User: The target is a DUF721 domain-containing protein from Saprospirales: MRQTNDQTLKEALYAFLNTNEKVKNKLFLAKINDFWQSKMGASITRYTTNVELKKHTLYFTITSAPLRHELSFSKEKIKEMMNEMLGESFVEEVVIR

The starting antibody Fv, numbered sequentially along each chain, is: VH: DVQLQQSGAELVRPGASVKLSCKASGYTFTYLSVHWVKQTPVHGLEWIGAIGRIFDGTAYSQKFKGKATKTADKSSSTAYMELRSLTSEDSAVYYCTILTFDGPGFLYWGQGTLVTVSS VL: DIVMTQSPKSMSMSVGERVTLSCKASENIYDSLSWYQQKPEQSPKLLIYGISSRHTGVPDRFTGSGSATDFTLTLSSVQAEDLADYYCGQDNIFPLTFGAGTKLELK

The predicted pose of the binder on its target:
Amino acid sequence: MRQTNDQTLKEALYAFLNTNEKVKNKLFLAKINDFWQSKMGASITRYTTNVELKKHTLYFTITSAPLRHELSFSKEKIKEMMNEMLGESFVEEVVIR
Amino acid sequence: DVQLQQSGAELVRPGASVKLSCKASGYTFTYLSVHWVKQTPVHGLEWIGAIGRIFDGTAYSQKFKGKATKTADKSSSTAYMELRSLTSEDSAVYYCTILTFDGPGFLYWGQGTLVTVSS
Amino acid sequence: DIVMTQSPKSMSMSVGERVTLSCKASENIYDSLSWYQQKPEQSPKLLIYGISSRHTGVPDRFTGSGSATDFTLTLSSVQAEDLADYYCGQDNIFPLTFGAGTKLELK
Repeated sequence: MRQTNDQTLKEALYAFLNTNEKVKNKLFLAKINDFWQSKMGASITRYTTNVELKKHTLYFTITSAPLRHELSFSKEKIKEMMNEMLGESFVEEVVIR
Repeated sequence: DVQLQQSGAELVRPGASVKLSCKASGYTFTYLSVHWVKQTPVHGLEWIGAIGRIFDGTAYSQKFKGKATKTADKSSSTAYMELRSLTSEDSAVYYCTILTFDGPGFLYWGQGTLVTVSS
Repeated sequence: DIVMTQSPKSMSMSVGERVTLSCKASENIYDSLSWYQQKPEQSPKLLIYGISSRHTGVPDRFTGSGSATDFTLTLSSVQAEDLADYYCGQDNIFPLTFGAGTKLELK
């Protein structure tokens, strides 16, 4: 961080917000992974090969086509459940792939 | 193996409603989506929609929105489909079928329920 | 919606002839293509899934092939018990859709 003038303080603030956003996304992804494991159980999570949170979009990679279909019926419910668990409306979109 | 037992044939009047049932038994699949398919000589097989067992989410073909409503009772392993405001165009055989998470396409089918709408 | 187009609409064949049924998807459905057999007054019965995988108990005279949008079901030698309606169906994207079917008849 640079010293002491209004521009330096703005740059510090923006860097802090960017760093906090990355930290927040990692924290939220960890919470989402824990919730997915506990809520769905092994019979579902064995078909989940990847979970990613990119900004406000949550991606699930699912190796079973029938499971992808079922989860796709429920994208809005998954979004609602995740945001309730997170305590804020952070997830804006769920993608099942 | 999973077996799907559907409710019996229905003879109903135009404007009435009917509630069809599909009971699953057999193999211990944990979560299965139940799908409903209409069959007529004119249109062949038409997918109506599905109800998921994980979240009870529903999907409908646009053609059948407002016509069909699906529910499930997890304690009895039974899915239901209600058809409303029946017309002669709703006369058909209605199948329930399911997908498993590790299985092929529609492997398990009910025996079909004949619905006849007649004045 | 993905339109599944089957041809021909019906076909008359003699026992022992080779039969090829066509199914065409209006967009790429990858490997999410299944074939179903339906005999009179019976439920549909899965024959082929994943384009070319035979379900257990399906005779090896039934062969599925194709890719992306163009698929075929081939019977190498038609038998009398093969009289049925044959449907293709896709489960790649909702709404799930079926072809209109092909009726196979003996001469």

Reply: All structures and effects on binding here are a model's predictions, presumably reasonable but not measured.

User: What happens with heavy F101D plus light N92G and F94M?

Reply: The modelled interface deteriorates, and the antibody has no reliable placement. In the parent sequence, heavy F101 in CDR-H3 lies against target I44, Y47 and L67, while light F94 in CDR-L3 meets target H69 and F73. Charged aspartate probably suits that hydrophobic patch poorly, though all the changes could contribute.

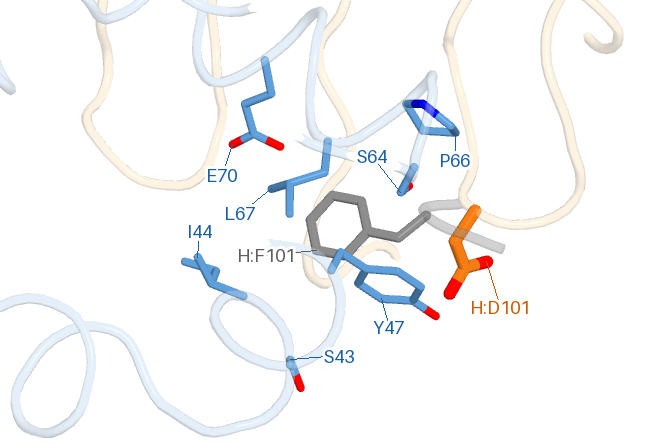
Heavy F101D near target I44, Y47 and L67, with the old side chain gray, the new orange and target residues blue. Throughout, dashed lines are the polar contacts of just the one model drawn; the description keeps to bonds found in a majority of the models.

User: How about heavy I54F and G103W with light D91L?

Reply: Predicted binding is about the same, so the parent sequence stays. In CDR-H2, heavy F54 keeps isoleucine's contacts with target M40 and E70 and adds I44. Heavy W103 only grazes target P66, as glycine did. Light L91 retains its backbone hydrogen bond to target H69 but loses the packing there.

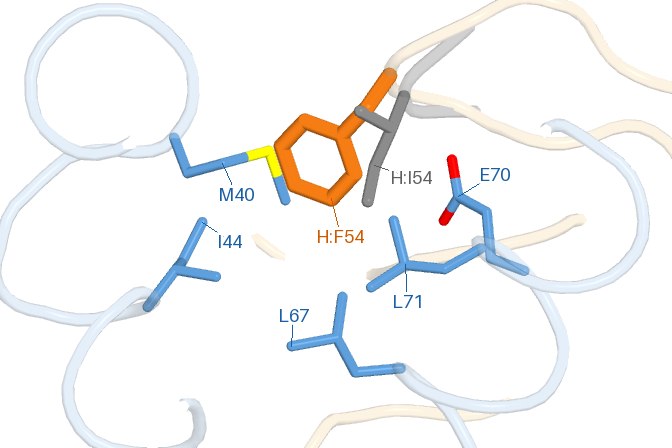
Heavy I54F with target M40, I44 and E70.

User: And heavy S33Y, I54L and A59V?

Reply: The modelled interface holds level, and nothing is kept. The pose shifts: heavy Y33 in CDR-H1 rests against target E70 and F73, which serine only skimmed, and hydrogen-bonds to S74. Heavy V59 still meets target F73, but heavy L54 trades target E70 for K39, and heavy A50 and L99 lose their packing. Gains and losses seem to cancel.

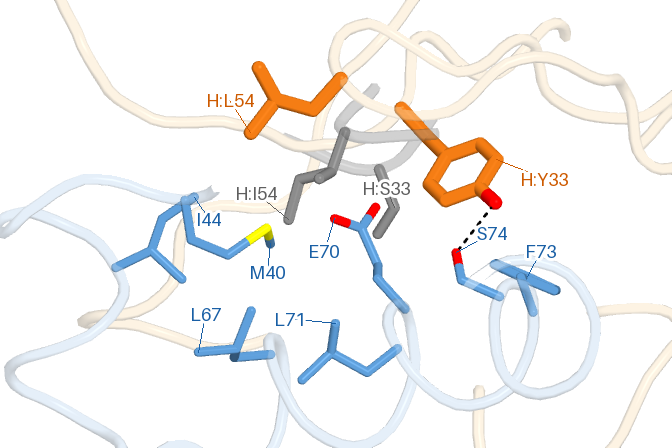
Heavy I54L and S33Y with target M40, E70, F73 and S74.

User: What about heavy Y31L and F101I with light F94Y?

Reply: By the model, binding is about as likely, so the parent sequence stands. Heavy I101 loses target I44 but keeps Y47, L67 and the backbone hydrogen bond to S64, suggesting a ring is dispensable here. Light Y94 preserves phenylalanine's contacts, and heavy position 31 makes no lasting contact either way.

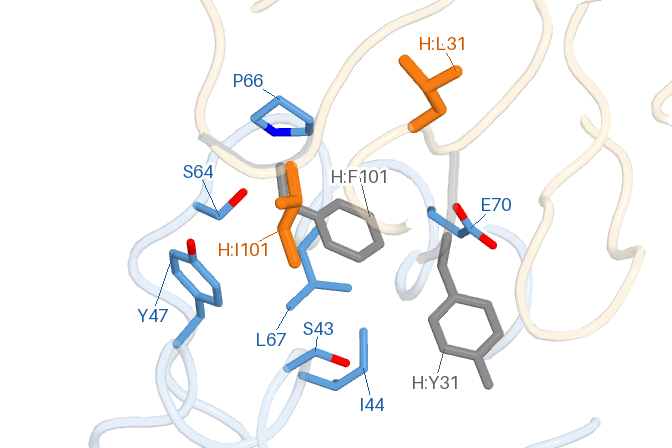
Heavy F101I and Y31L with target I44, Y47, S64 and L67.

User: What do heavy S33A, F101V and P104N do?

Reply: They are predicted to strengthen binding, and this design becomes the parent sequence. Heavy A33 gains a backbone hydrogen bond to target E70, and heavy D102 now hydrogen-bonds to target Y47. The smaller heavy V101 keeps target Y47 and S64 but loses I44 and L67; heavy position 104 remains out of steady contact. The loops may settle better, though no single change earns the credit.

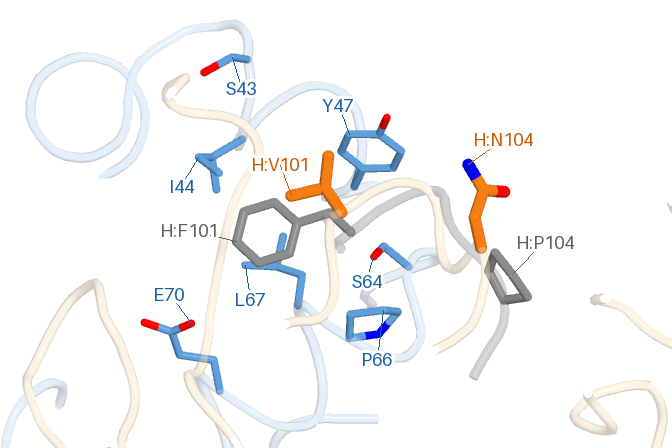
Heavy F101V and P104N with target I44, Y47, S64 and L67.

User: And heavy A50M, G52Y and G57E?

Reply: This design is much less likely to bind, by the model, which cannot place it reliably. These small CDR-H2 residues all face target F73, with heavy A50 directly against it. Larger side chains may crowd that surface.

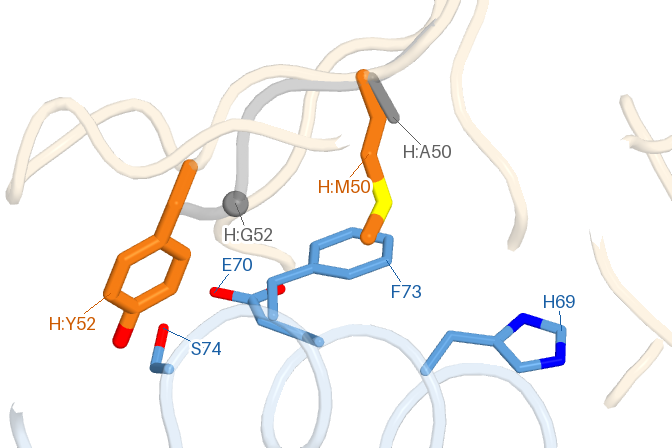
Heavy G52Y and A50M overlaid on the parent's pose, near target E70 and F73.

User: How do heavy I54R, G57I and T100P fare?

Reply: Binding is predicted to weaken greatly, with no dependable pose. Heavy I54 lay against target M40 and E70, and arginine sacrifices its hydrophobic character. Replacing glycine and introducing proline could also strain the loops.

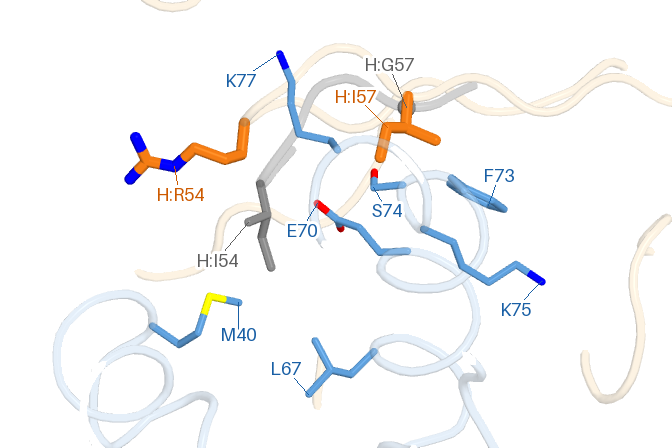
Heavy I54R and G57I overlaid on the parent's pose, near target M40, E70 and F73.

User: What about heavy F29A, L32I and G52S?

Reply: The modelled interface improves, making this the parent sequence. Leucine at heavy 32 touched target P66, L67 and E70; isoleucine exchanges P66 for I44 and L71. Heavy A29 and S52 make only glancing contact. Several backbone hydrogen bonds to target E70 disappear, but heavy H35 now bonds to it, and heavy F55 reaches target W36. Better hydrophobic fit may explain the gain.

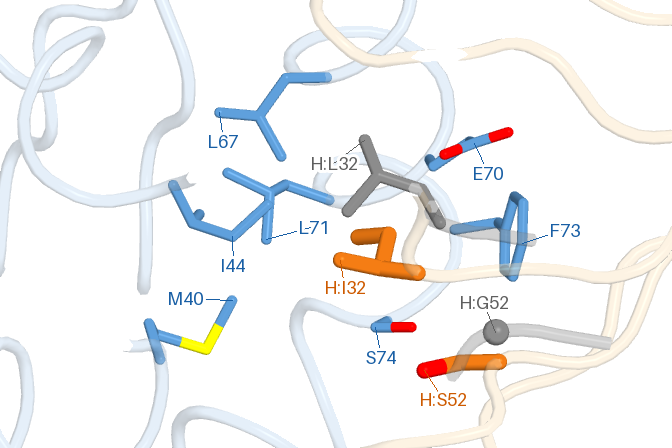
Heavy L32I and G52S near target I44, L67, L71 and F73, with the earlier binder overlaid on the new pose.

User: And heavy G57K and L107P with light H55Y?

Reply: The model makes binding far less likely. Heavy K57 presses against target F73, which glycine only brushed, but heavy A50 loses F73 and heavy I32 loses target L71. The other changed positions have no steady target contact, so any effect of theirs is probably indirect.

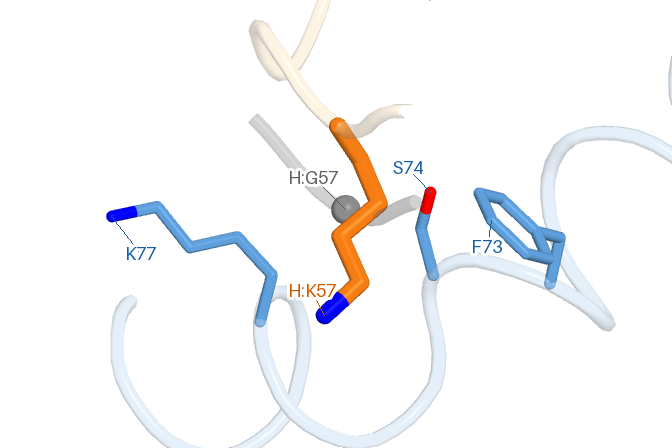
Heavy G57K with target F73, S74 and K77.

User: What happens with heavy G57L, L99R and D102T?

Reply: The modelled interface deteriorates sharply. Heavy R99 gives up leucine's contact with target P66 for a hydrogen bond to H69 and a salt bridge with E70. Heavy L57 meets target F73 and S74, while heavy T102 stays marginal. However, heavy I32, A33 and A50 all lose packing, which the new contacts apparently cannot offset.

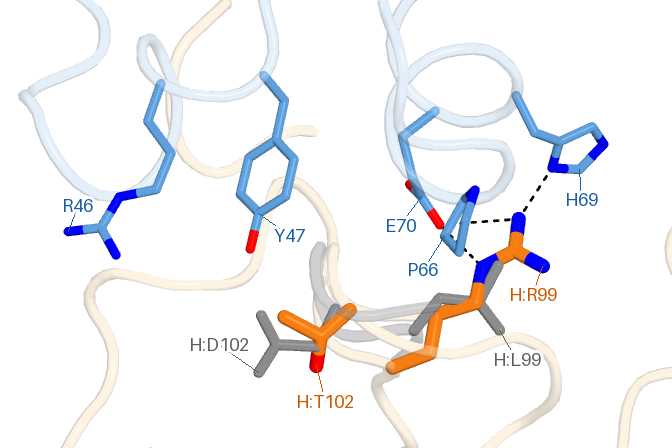
Heavy L99R and D102T with target Y47, P66, H69 and E70.

User: How about heavy I51Y, T58L and G103A?

Reply: These are predicted to weaken binding. All sit at the interface's fringe, and heavy Y51 loses isoleucine's faint touch on target F73. Heavy I32 slips off target L71 and heavy A33 off target E70, so the harm may be indirect.

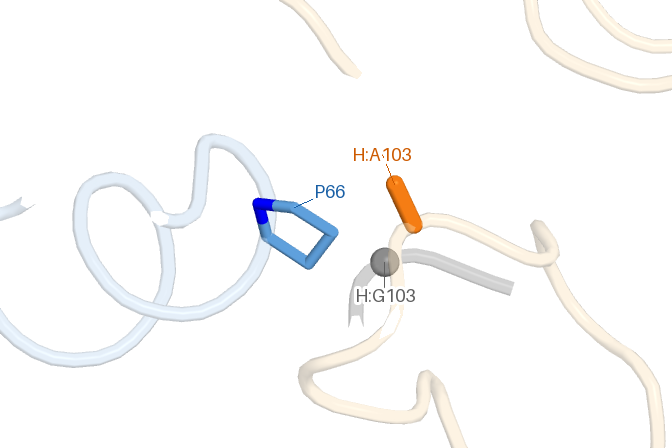
Heavy G103A beside target P66.

User: And heavy G57R and T58L with light D91A?

Reply: Predicted binding weakens greatly. Heavy R57 lies against target F73 and S74 and hydrogen-bonds to F73's backbone, while light A91 makes a backbone hydrogen bond to target H69. Yet heavy A33 loses target E70 and heavy F55 loses target W36. Glycine at heavy 57 may permit a loop shape that other residues disturb.

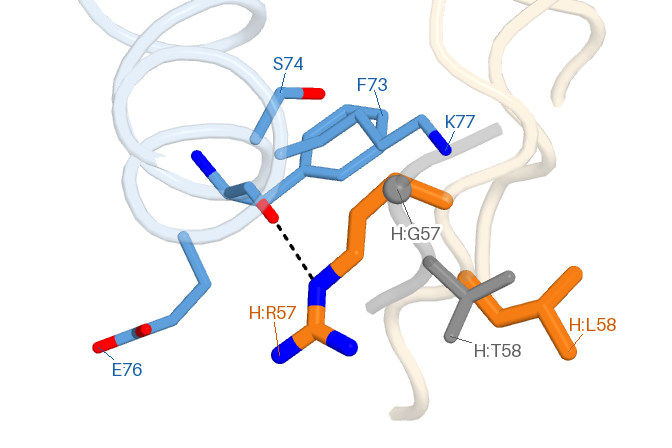
Heavy G57R and T58L with target F73, S74 and K77.

User: What do heavy H35K and D102F with light D91A do?

Reply: Binding becomes less likely, by the model. Despite its positive charge, heavy K35 fails to replace histidine's hydrogen bond to target E70. Heavy F102 gains packing with target Y47, but heavy I32 and A33 lose contacts, and light N92 loses its backbone hydrogen bond to target H69. Geometry seems to matter more than charge here.

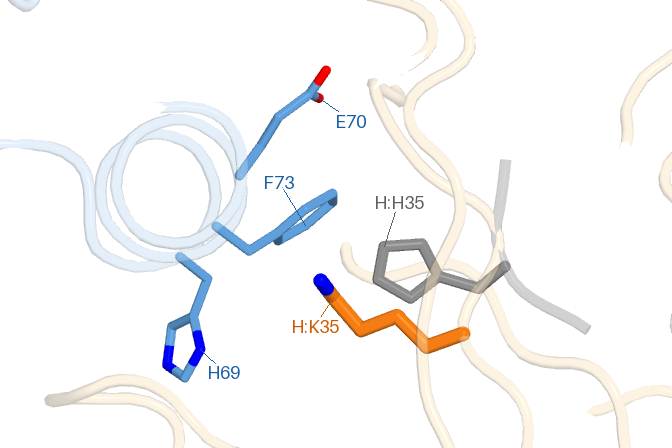
Heavy H35K with target H69, E70 and F73.

User: What about heavy I32R, G57D and D102L?

Reply: The modelled interface deteriorates severely, leaving no trustworthy pose. Heavy I32 sat among target I44, L67, E70 and L71, a largely hydrophobic site probably ill suited to arginine. Losing heavy G57 could also be responsible.

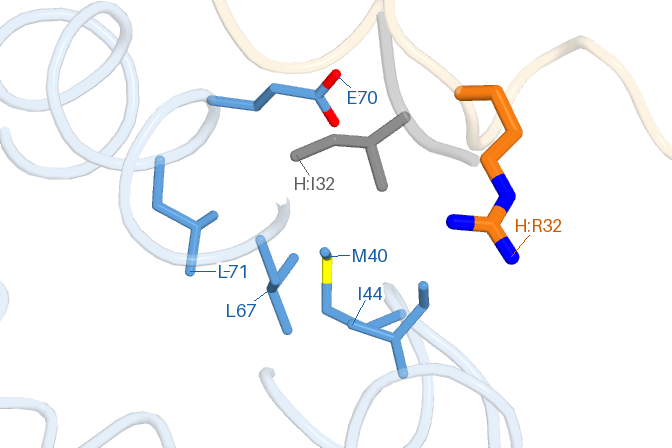
Heavy I32R overlaid on the parent's pose, near target I44, L67, E70 and L71.

User: And heavy F55H, T58G and A59G?

Reply: This design is predicted to bind far more weakly, and its placement is uncertain. Heavy F55 nestled among target W36, M40, L71, S74, I78 and M81, where the more polar histidine is probably a poor substitute. The glycines may loosen CDR-H2, and heavy A59G removes a methyl group beside target F73.

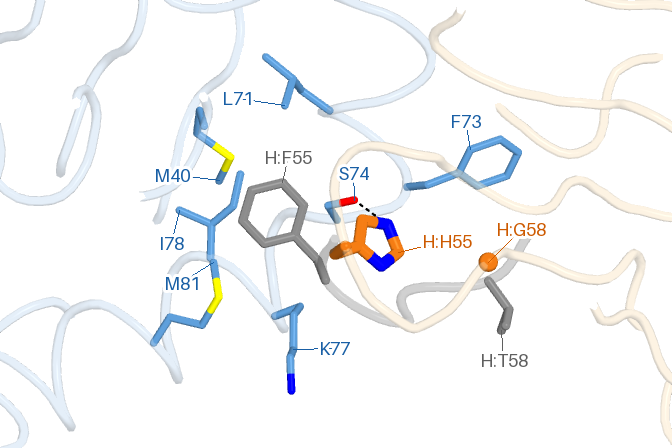
Heavy F55H and T58G with target M40, L71, F73, I78 and M81.

User: How do heavy L99K and G103I with light F94Y fare?

Reply: The modelled interface improves greatly, and the changes are kept. Heavy K99 rests against target P66 as leucine did, heavy I103 still only grazes it, and light Y94 retains target H69 and F73. Heavy N104 newly meets target P66, but the contacts hardly explain so large a gain.

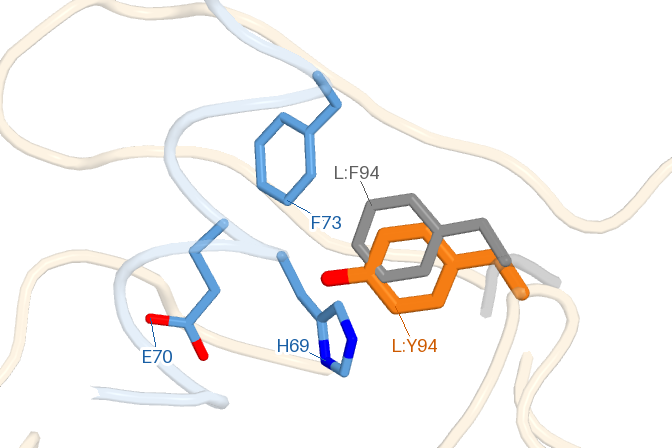
Light F94Y with target H69, E70 and F73.

User: Which design is best overall, and what does this target want?

Reply: That latest design is best, and by the model much more likely to bind than the start. It carries heavy F29A, L32I, S33A, G52S, L99K, F101V, G103I and P104N, plus light F94Y: VH: DVQLQQSGAELVRPGASVKLSCKASGYTATYIAVHWVKQTPVHGLEWIGAISRIFDGTAYSQKFKGKATKTADKSSSTAYMELRSLTSEDSAVYYCTIKTVDINGFLYWGQGTLVTVSS VL: DIVMTQSPKSMSMSVGERVTLSCKASENIYDSLSWYQQKPEQSPKLLIYGISSRHTGVPDRFTGSGSATDFTLTLSSVQAEDLADYYCGQDNIYPLTFGAGTKLELK

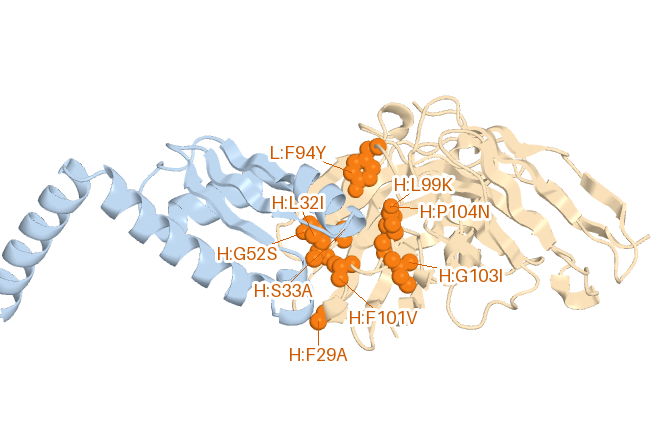
The final complex, with the target pale blue, the binder pale orange and side chains that differ from the start as orange spheres.

The predictions favor hydrophobic side chains against the target's helices: heavy I32 at target I44, L67 and L71, heavy I54 at target M40, heavy F55 among target W36, M40, I78 and M81, and heavy V101 at target I44, Y47 and L67. Around target F73, they favor small residues at heavy 50 and 59 and an aromatic at light 94. Heavy K99 and N104 cover target P66. Hydrogen bonds link heavy H35 to target E70, heavy V101's backbone to target S64, and the backbone at light 91 and 92 to target H69.

The predictions argue against charge at heavy 32, 54 and 101, a more polar ring at heavy 55, bulk at heavy 50 and 52, and replacing heavy H35 or G57. Every design lacking that glycine fares far worse. Since changes always come in groups, each of these preferences remains an inference.